Scientist: Our target is a bacterial four-helix bundle protein: MMSASEQGVSEVALRSHRDLKVWQIALDMTETLYRTTADWPKSEQYGLVSQVRRAAVSVPANIAEGAGRRTSGEFAHFIGIARGSLAELETLLIIARRLGYIEEPSFRAIMDDLFELGRMTTGLLKSLSERR

The starting binder is a nanobody: QVQLVETGGGLVQPGGSLRLSCTASGFKLSYHSMNWVRQAPGKGLEWLSSISTRRGTTTYADSVKGRFTISRDNAKNTLYLQMNSLQPDDTAVYFCARDSELYIDSGFAYWGQGTQVTVSS

Here is the predicted structure of the unmutated complex.
Amino acid sequence: MMSASEQGVSEVALRSHRDLKVWQIALDMTETLYRTTADWPKSEQYGLVSQVRRAAVSVPANIAEGAGRRTSGEFAHFIGIARGSLAELETLLIIARRLGYIEEPSFRAIMDDLFELGRMTTGLLKSLSERR
Amino acid sequence: QVQLVETGGGLVQPGGSLRLSCTASGFKLSYHSMNWVRQAPGKGLEWLSSISTRRGTTTYADSVKGRFTISRDNAKNTLYLQMNSLQPDDTAVYFCARDSELYIDSGFAYWGQGTQVTVSS
């Protein structure tokens, strides 16, 4: 029986983004953020709502783009872009929280997702650099 | 550190029920695929059930479908296995197991110590 780490490294080179935990979680967070922002003031439609949704989509989209590239360096580059979008989301959500657009339980749940995605993308970057 | 601790095993009569618990530390259950696996005396490992990441999709081995129910309580970071209609051939050590860091449904990377279930008259 092969170890999970040996199979995981070999299979990363052959598997699609759909099998990555980080992509699945990012997609779920994006859906949550679309639902969460749906009830924000209409005056924010082209302000914070638009900015949050754009940053949210960017996370799974860049993970998928990187996973479709041919080299670990290219993959790492797109993971870096996704991480930038995570930092942007954190900032936007803190703003929304301070403005009273999002309640504490929902804010905490989404911040937990951002933290976990940060941890998972860090682990993925480490795995990719060890292969180079 | 990732840690899994099973509790709730014991002696039960045929037809009886037990609920096993698996308390996790070092990670949040909702971000990982969780599994129940058992090992009967003198036998190999048998996968019983899985619950997927945040969506919580459940799957079961044919041998336990309809009798066992996997669930979790994310607030308590605890996985459960409700076992009904227990029979003597359900006697085993029961383990909970978590998948790997990167991929969904990627086997059994982390294990608990197990809890004994004995079904006997």

Where does it sit?

Colleague: Against helices and an adjoining loop, around target residues Arg15 to Glu31 and Asp112 to Ser127. Numbering is sequential along each chain, without an antibody scheme. However plausible, all structures and binding effects here are computed, not measured.

Scientist: Each trial faces the incumbent, the best design so far. First come threonine in place of binder Asp99, which forms a salt bridge with target Lys21, and proline in place of Tyr103, which rests against target Arg15, Asp19 and Leu20. Both lie in the CDR3 loop. Better binder, worse, or equivalent?

Colleague: Predicted to be far worse, with no reliable pose. Losing either the charge or the ring could be responsible.

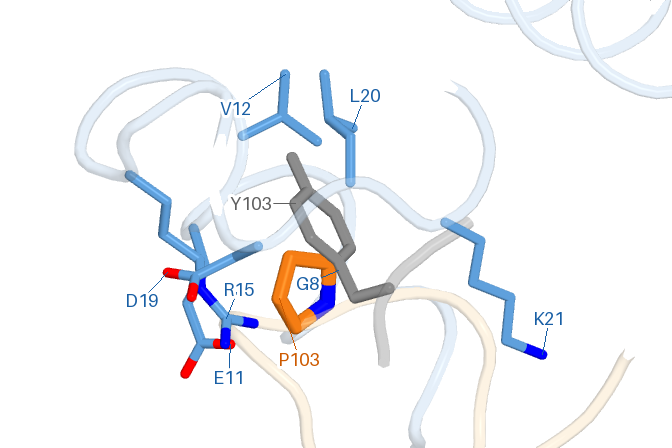
Proline in place of Tyr103, overlaid on the incumbent's pose near target Arg15, Asp19 and Leu20, with the old side chain gray, the new orange and target residues blue. In every panel, a dashed line is a polar contact in that particular model; the description keeps to bonds found in a majority of the models.

Scientist: Binder Glu101 in CDR3 pairs with target Arg119. With asparagine in its place, is binding less or more avid?

Colleague: About equally avid, as modelled, so the incumbent stays. Asparagine only grazes target Lys21, while binder Ile104 gains contact with target Gln24. The salt bridge seems dispensable.

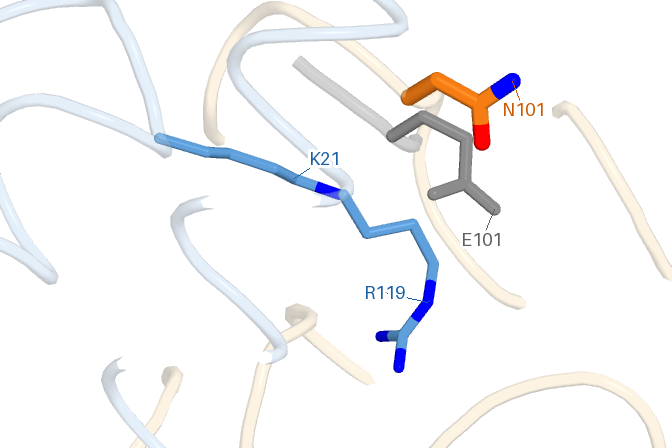
Asparagine in place of Glu101, near target Lys21 and Arg119.

Scientist: Binder Tyr31 in CDR1 lies against target Ile25 and Glu116 and hydrogen-bonds to Asp113. Arg55 in CDR2 brushes target Asp28. Do lysine in place of Tyr31 and tryptophan in place of Arg55 reduce the hold?

Colleague: Yes, the predicted hold is greatly reduced, and no dependable pose emerges. This trial cannot separate the two replacements.

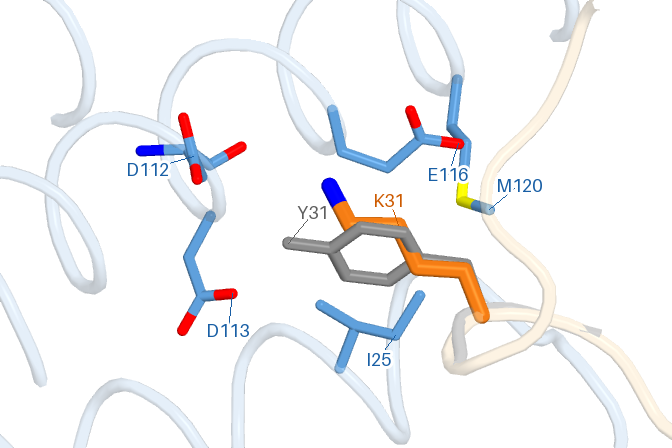
Lysine in place of Tyr31, overlaid on the incumbent's pose near target Ile25, Asp113 and Glu116.

Scientist: Binder Ile104 touches target Asp19 and Lys21, with a backbone hydrogen bond to Asp19. Does arginine in its place, plus glutamine in place of Asp99, Lys21's partner, make a better binder?

Colleague: No, a far worse one by prediction, with no trustworthy pose. Removing an acid and adding a positive charge near a lysine could both hurt.

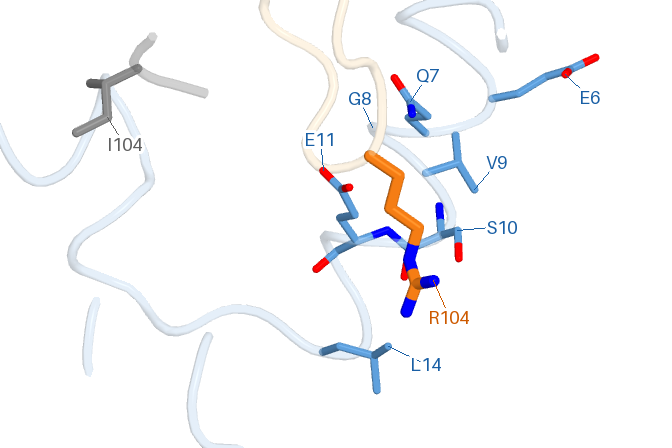
Arginine in place of Ile104, overlaid on the incumbent's pose near target Gln7, Glu11 and Leu14.

Scientist: Evaluate lysine in place of Tyr31 alone, where the ring meets target Ile25, Asp113 and Glu116.

Colleague: A far worse predicted binder, again without a settled pose, so this replacement does harm by itself. Lysine might seem suited to those acids, but probably cannot reproduce the ring's packing and the hydroxyl's hydrogen bond.

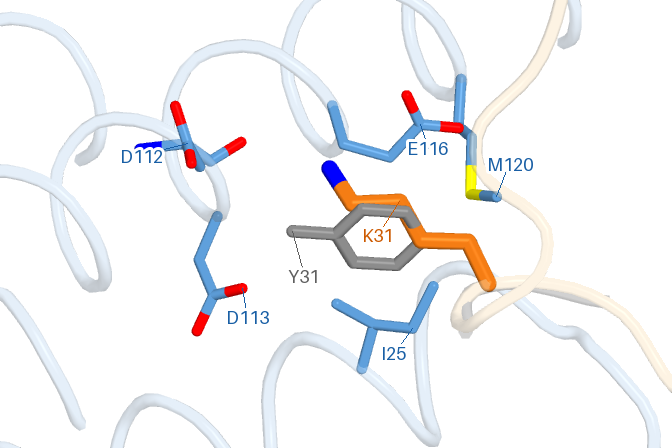
Lysine in place of Tyr31, overlaid on the incumbent's pose near target Ile25, Asp112 and Asp113.

Scientist: Binder His32 in CDR1 hydrogen-bonds to target Lys21. With tyrosine in its place, and glycine in place of Arg55 beside target Asp28, is binding less or more avid?

Colleague: Much less avid, the predictions say, and the pose is uncertain. Tyrosine may crowd Lys21, or glycine may loosen CDR2.

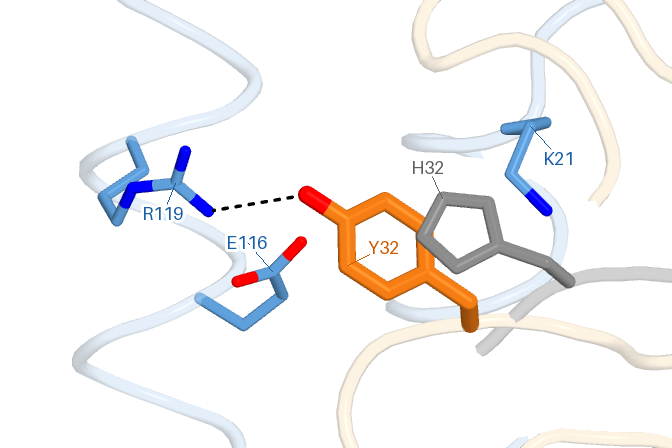
Tyrosine in place of His32, near target Lys21, Glu116 and Arg119.

Scientist: Does phenylalanine in place of Asp99, the acid paired with target Lys21, reduce the hold?

Colleague: Yes, the computed hold drops sharply, leaving no credible pose. This lone replacement suggests that Lys21 needs its countercharge, though bulk could also matter.

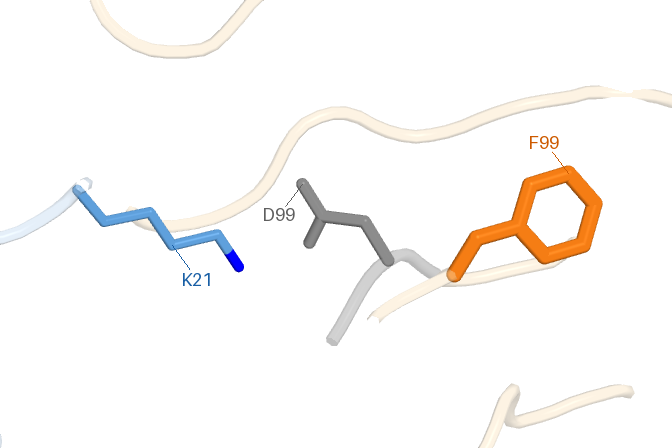
Phenylalanine in place of Asp99, overlaid on the incumbent's pose near target Lys21.

Scientist: Binder Arg54 in CDR2 forms a salt bridge with target Asp113, while Asp105 in CDR3 has no lasting contact. Do methionine in place of Arg54 and asparagine in place of Asp105 make a better binder?

Colleague: Yes, by prediction, and this becomes the incumbent. Met54 settles against target Asp28, Asn105 skims target Gln7 and Arg15, and binder Ile104 reaches target Gln24. Packing may outweigh the lost bridge, but neither replacement can be credited alone.

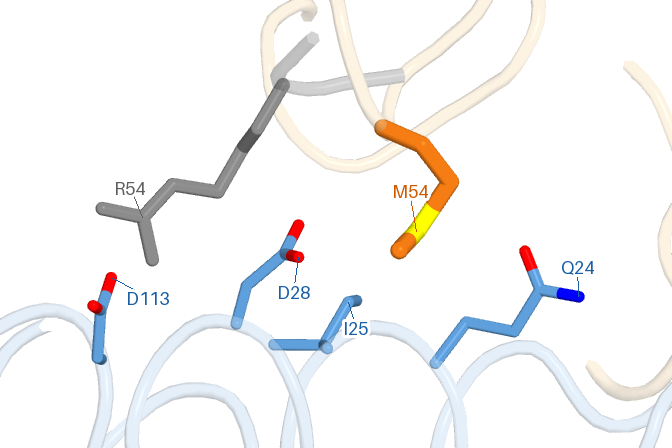
Methionine in place of Arg54, near target Gln24, Ile25, Asp28 and Asp113.

Scientist: Evaluate tryptophan in place of Tyr103, the ring against target Arg15, Asp19 and Leu20: better, worse, or equivalent?

Colleague: Far worse in the predictions, with no reliable placement. Being aromatic is apparently insufficient, and the larger ring may not fit.

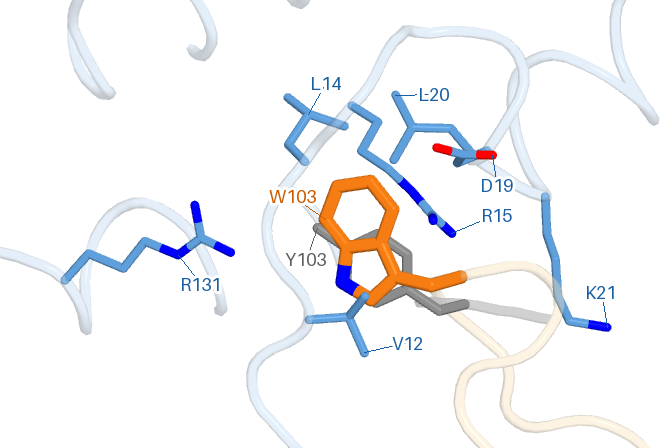
Tryptophan in place of Tyr103, near target Arg15, Asp19 and Leu20.

Scientist: Binder Ser100 in CDR3 hydrogen-bonds to target Lys21 through its backbone. With glycine in its place, is binding less or more avid?

Colleague: More avid, as computed, so glycine is carried forward. The backbone bond persists, while binder Ile104 loses target Gln24. These contacts don't explain the gain; perhaps glycine lets the loop bend more comfortably.

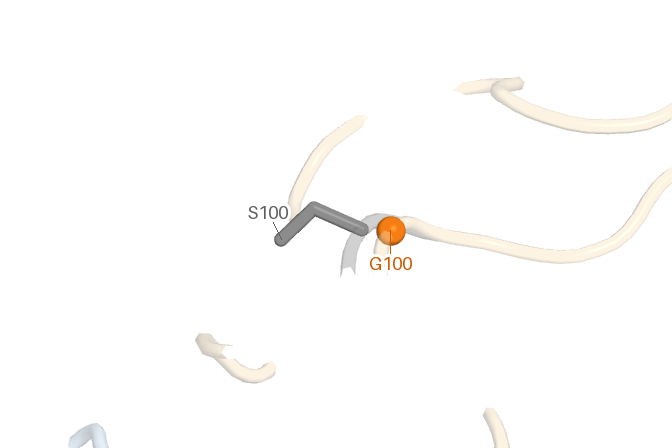
Glycine in place of Ser100, with no target residue near enough to draw.

Scientist: Binder Thr53 in CDR2 makes no consistent target contact. Does methionine in its place reduce the hold?

Colleague: No, the predicted hold becomes firmer, and methionine joins the incumbent. It lies against target Lys21 and Ile25, probably reaching nonpolar surface that threonine is too short to cover.

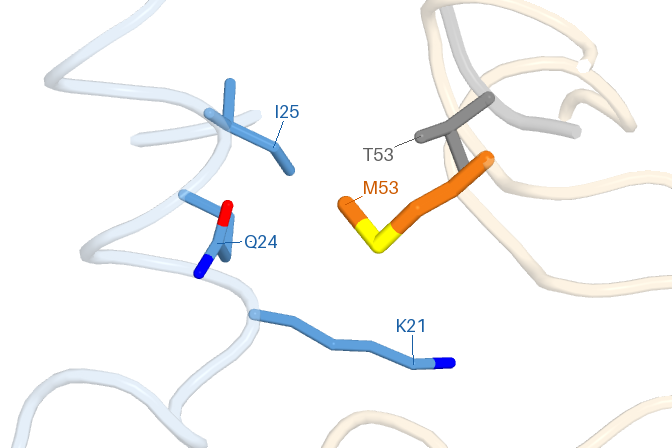
Methionine in place of Thr53, near target Lys21, Gln24 and Ile25.

Scientist: Does isoleucine in place of Asp99, still paired with target Lys21, make a better binder?

Colleague: No, a far worse one is predicted. Isoleucine touches Lys21 and the pose shifts, with binder Met53 meeting target Gln24 and binder Asn105 hydrogen-bonding to target Arg15. These additions apparently cannot make up for the charge pair.

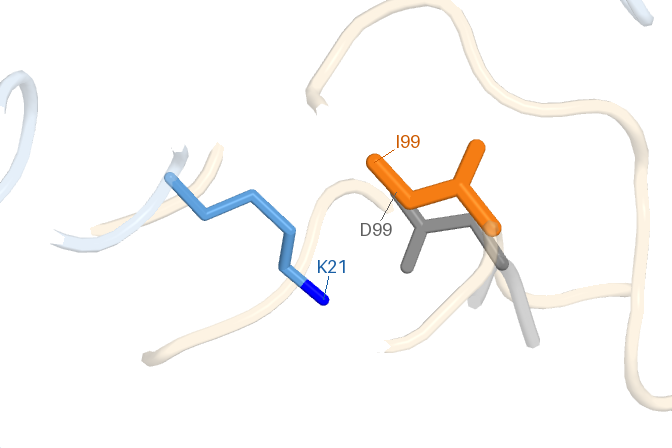
Isoleucine in place of Asp99, near target Lys21.

Scientist: Binder Tyr31 now rests on target Ile25 and Glu116, hydrogen-bonding to Asp113's side chain and the backbone of Asp112 and Asp113. Evaluate tryptophan in its place.

Colleague: A worse binder, as modelled. Tryptophan contacts target Ile25, Asp113, Glu116, Leu117 and Met120, but those hydrogen bonds vanish. The pose moves, and binder Lys28 switches its salt bridge from target Asp112 to Asp113. The hydroxyl seems worth more than broader packing.

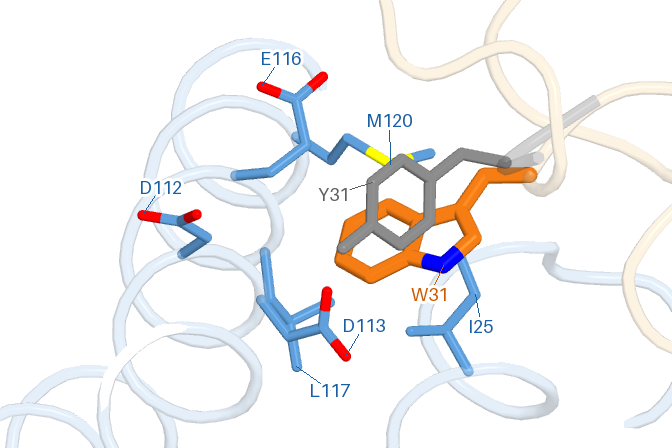
Tryptophan in place of Tyr31, near target Ile25, Asp113, Leu117 and Met120.

Scientist: Binder Leu102 touches target Leu124 and bonds backbone to backbone with Lys21. With glutamine in its place, is binding less or more avid?

Colleague: About equally avid by prediction, so leucine stays. The Leu124 contact goes but the backbone bond survives, suggesting the main chain matters more here.

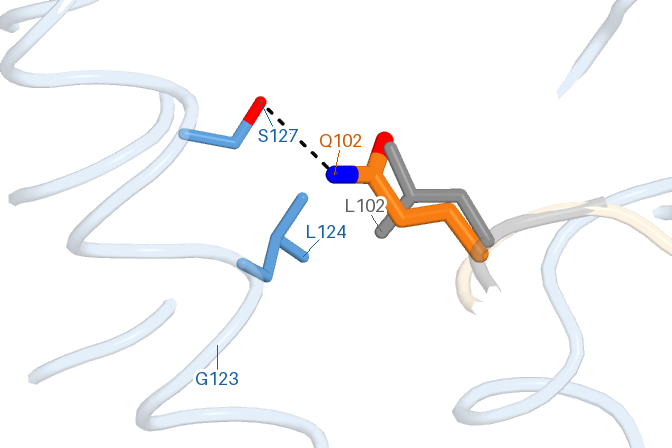
Glutamine in place of Leu102, near target Gly123, Leu124 and Ser127.

Scientist: Binder Glu101 now only grazes target Lys21 and Arg119. Does aspartate in its place reduce the hold?

Colleague: No, the expected hold is essentially unaffected, and glutamate stays. Aspartate just brushes Lys21, consistent with a position that contributes little.

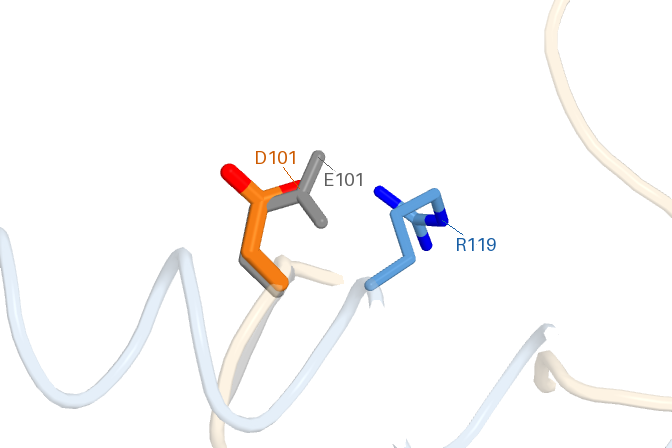
Aspartate in place of Glu101, near target Arg119.

Scientist: Which design ranks best overall?

Colleague: The one carrying Met53, Met54, Gly100 and Asn105, predicted to bind far better than the start: QVQLVETGGGLVQPGGSLRLSCTASGFKLSYHSMNWVRQAPGKGLEWLSSISMMRGTTTYADSVKGRFTISRDNAKNTLYLQMNSLQPDDTAVYFCARDGELYINSGFAYWGQGTQVTVSS

Its interface is modelled with confidence. Binder Met54 lies against target Ile25 and Asp28, and binder Arg55 forms salt bridges with target Asp28 and Glu31.

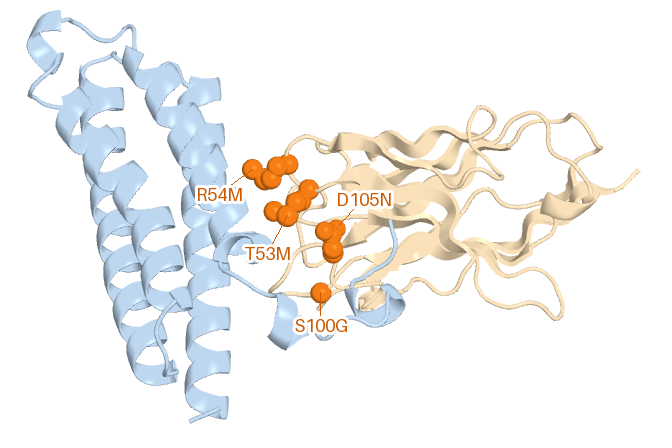
The final complex, with the target pale blue, the binder pale orange and side chains differing from the start as orange spheres.

Scientist: What does this target want from a binder?

Colleague: The predictions favor surrounding target Lys21 with aspartate at binder position 99 and hydrogen bonds from His32 and the CDR3 backbone. They favor tyrosines at 31 and 103, glycine at 100, and a long nonpolar methionine at 53, with Met54 and Asn105 supported only as a pair. Positions 101 and 102 tolerate the polar replacements tried. They argue against removing the charge at 99, putting lysine at 31, or enlarging either tyrosine to tryptophan.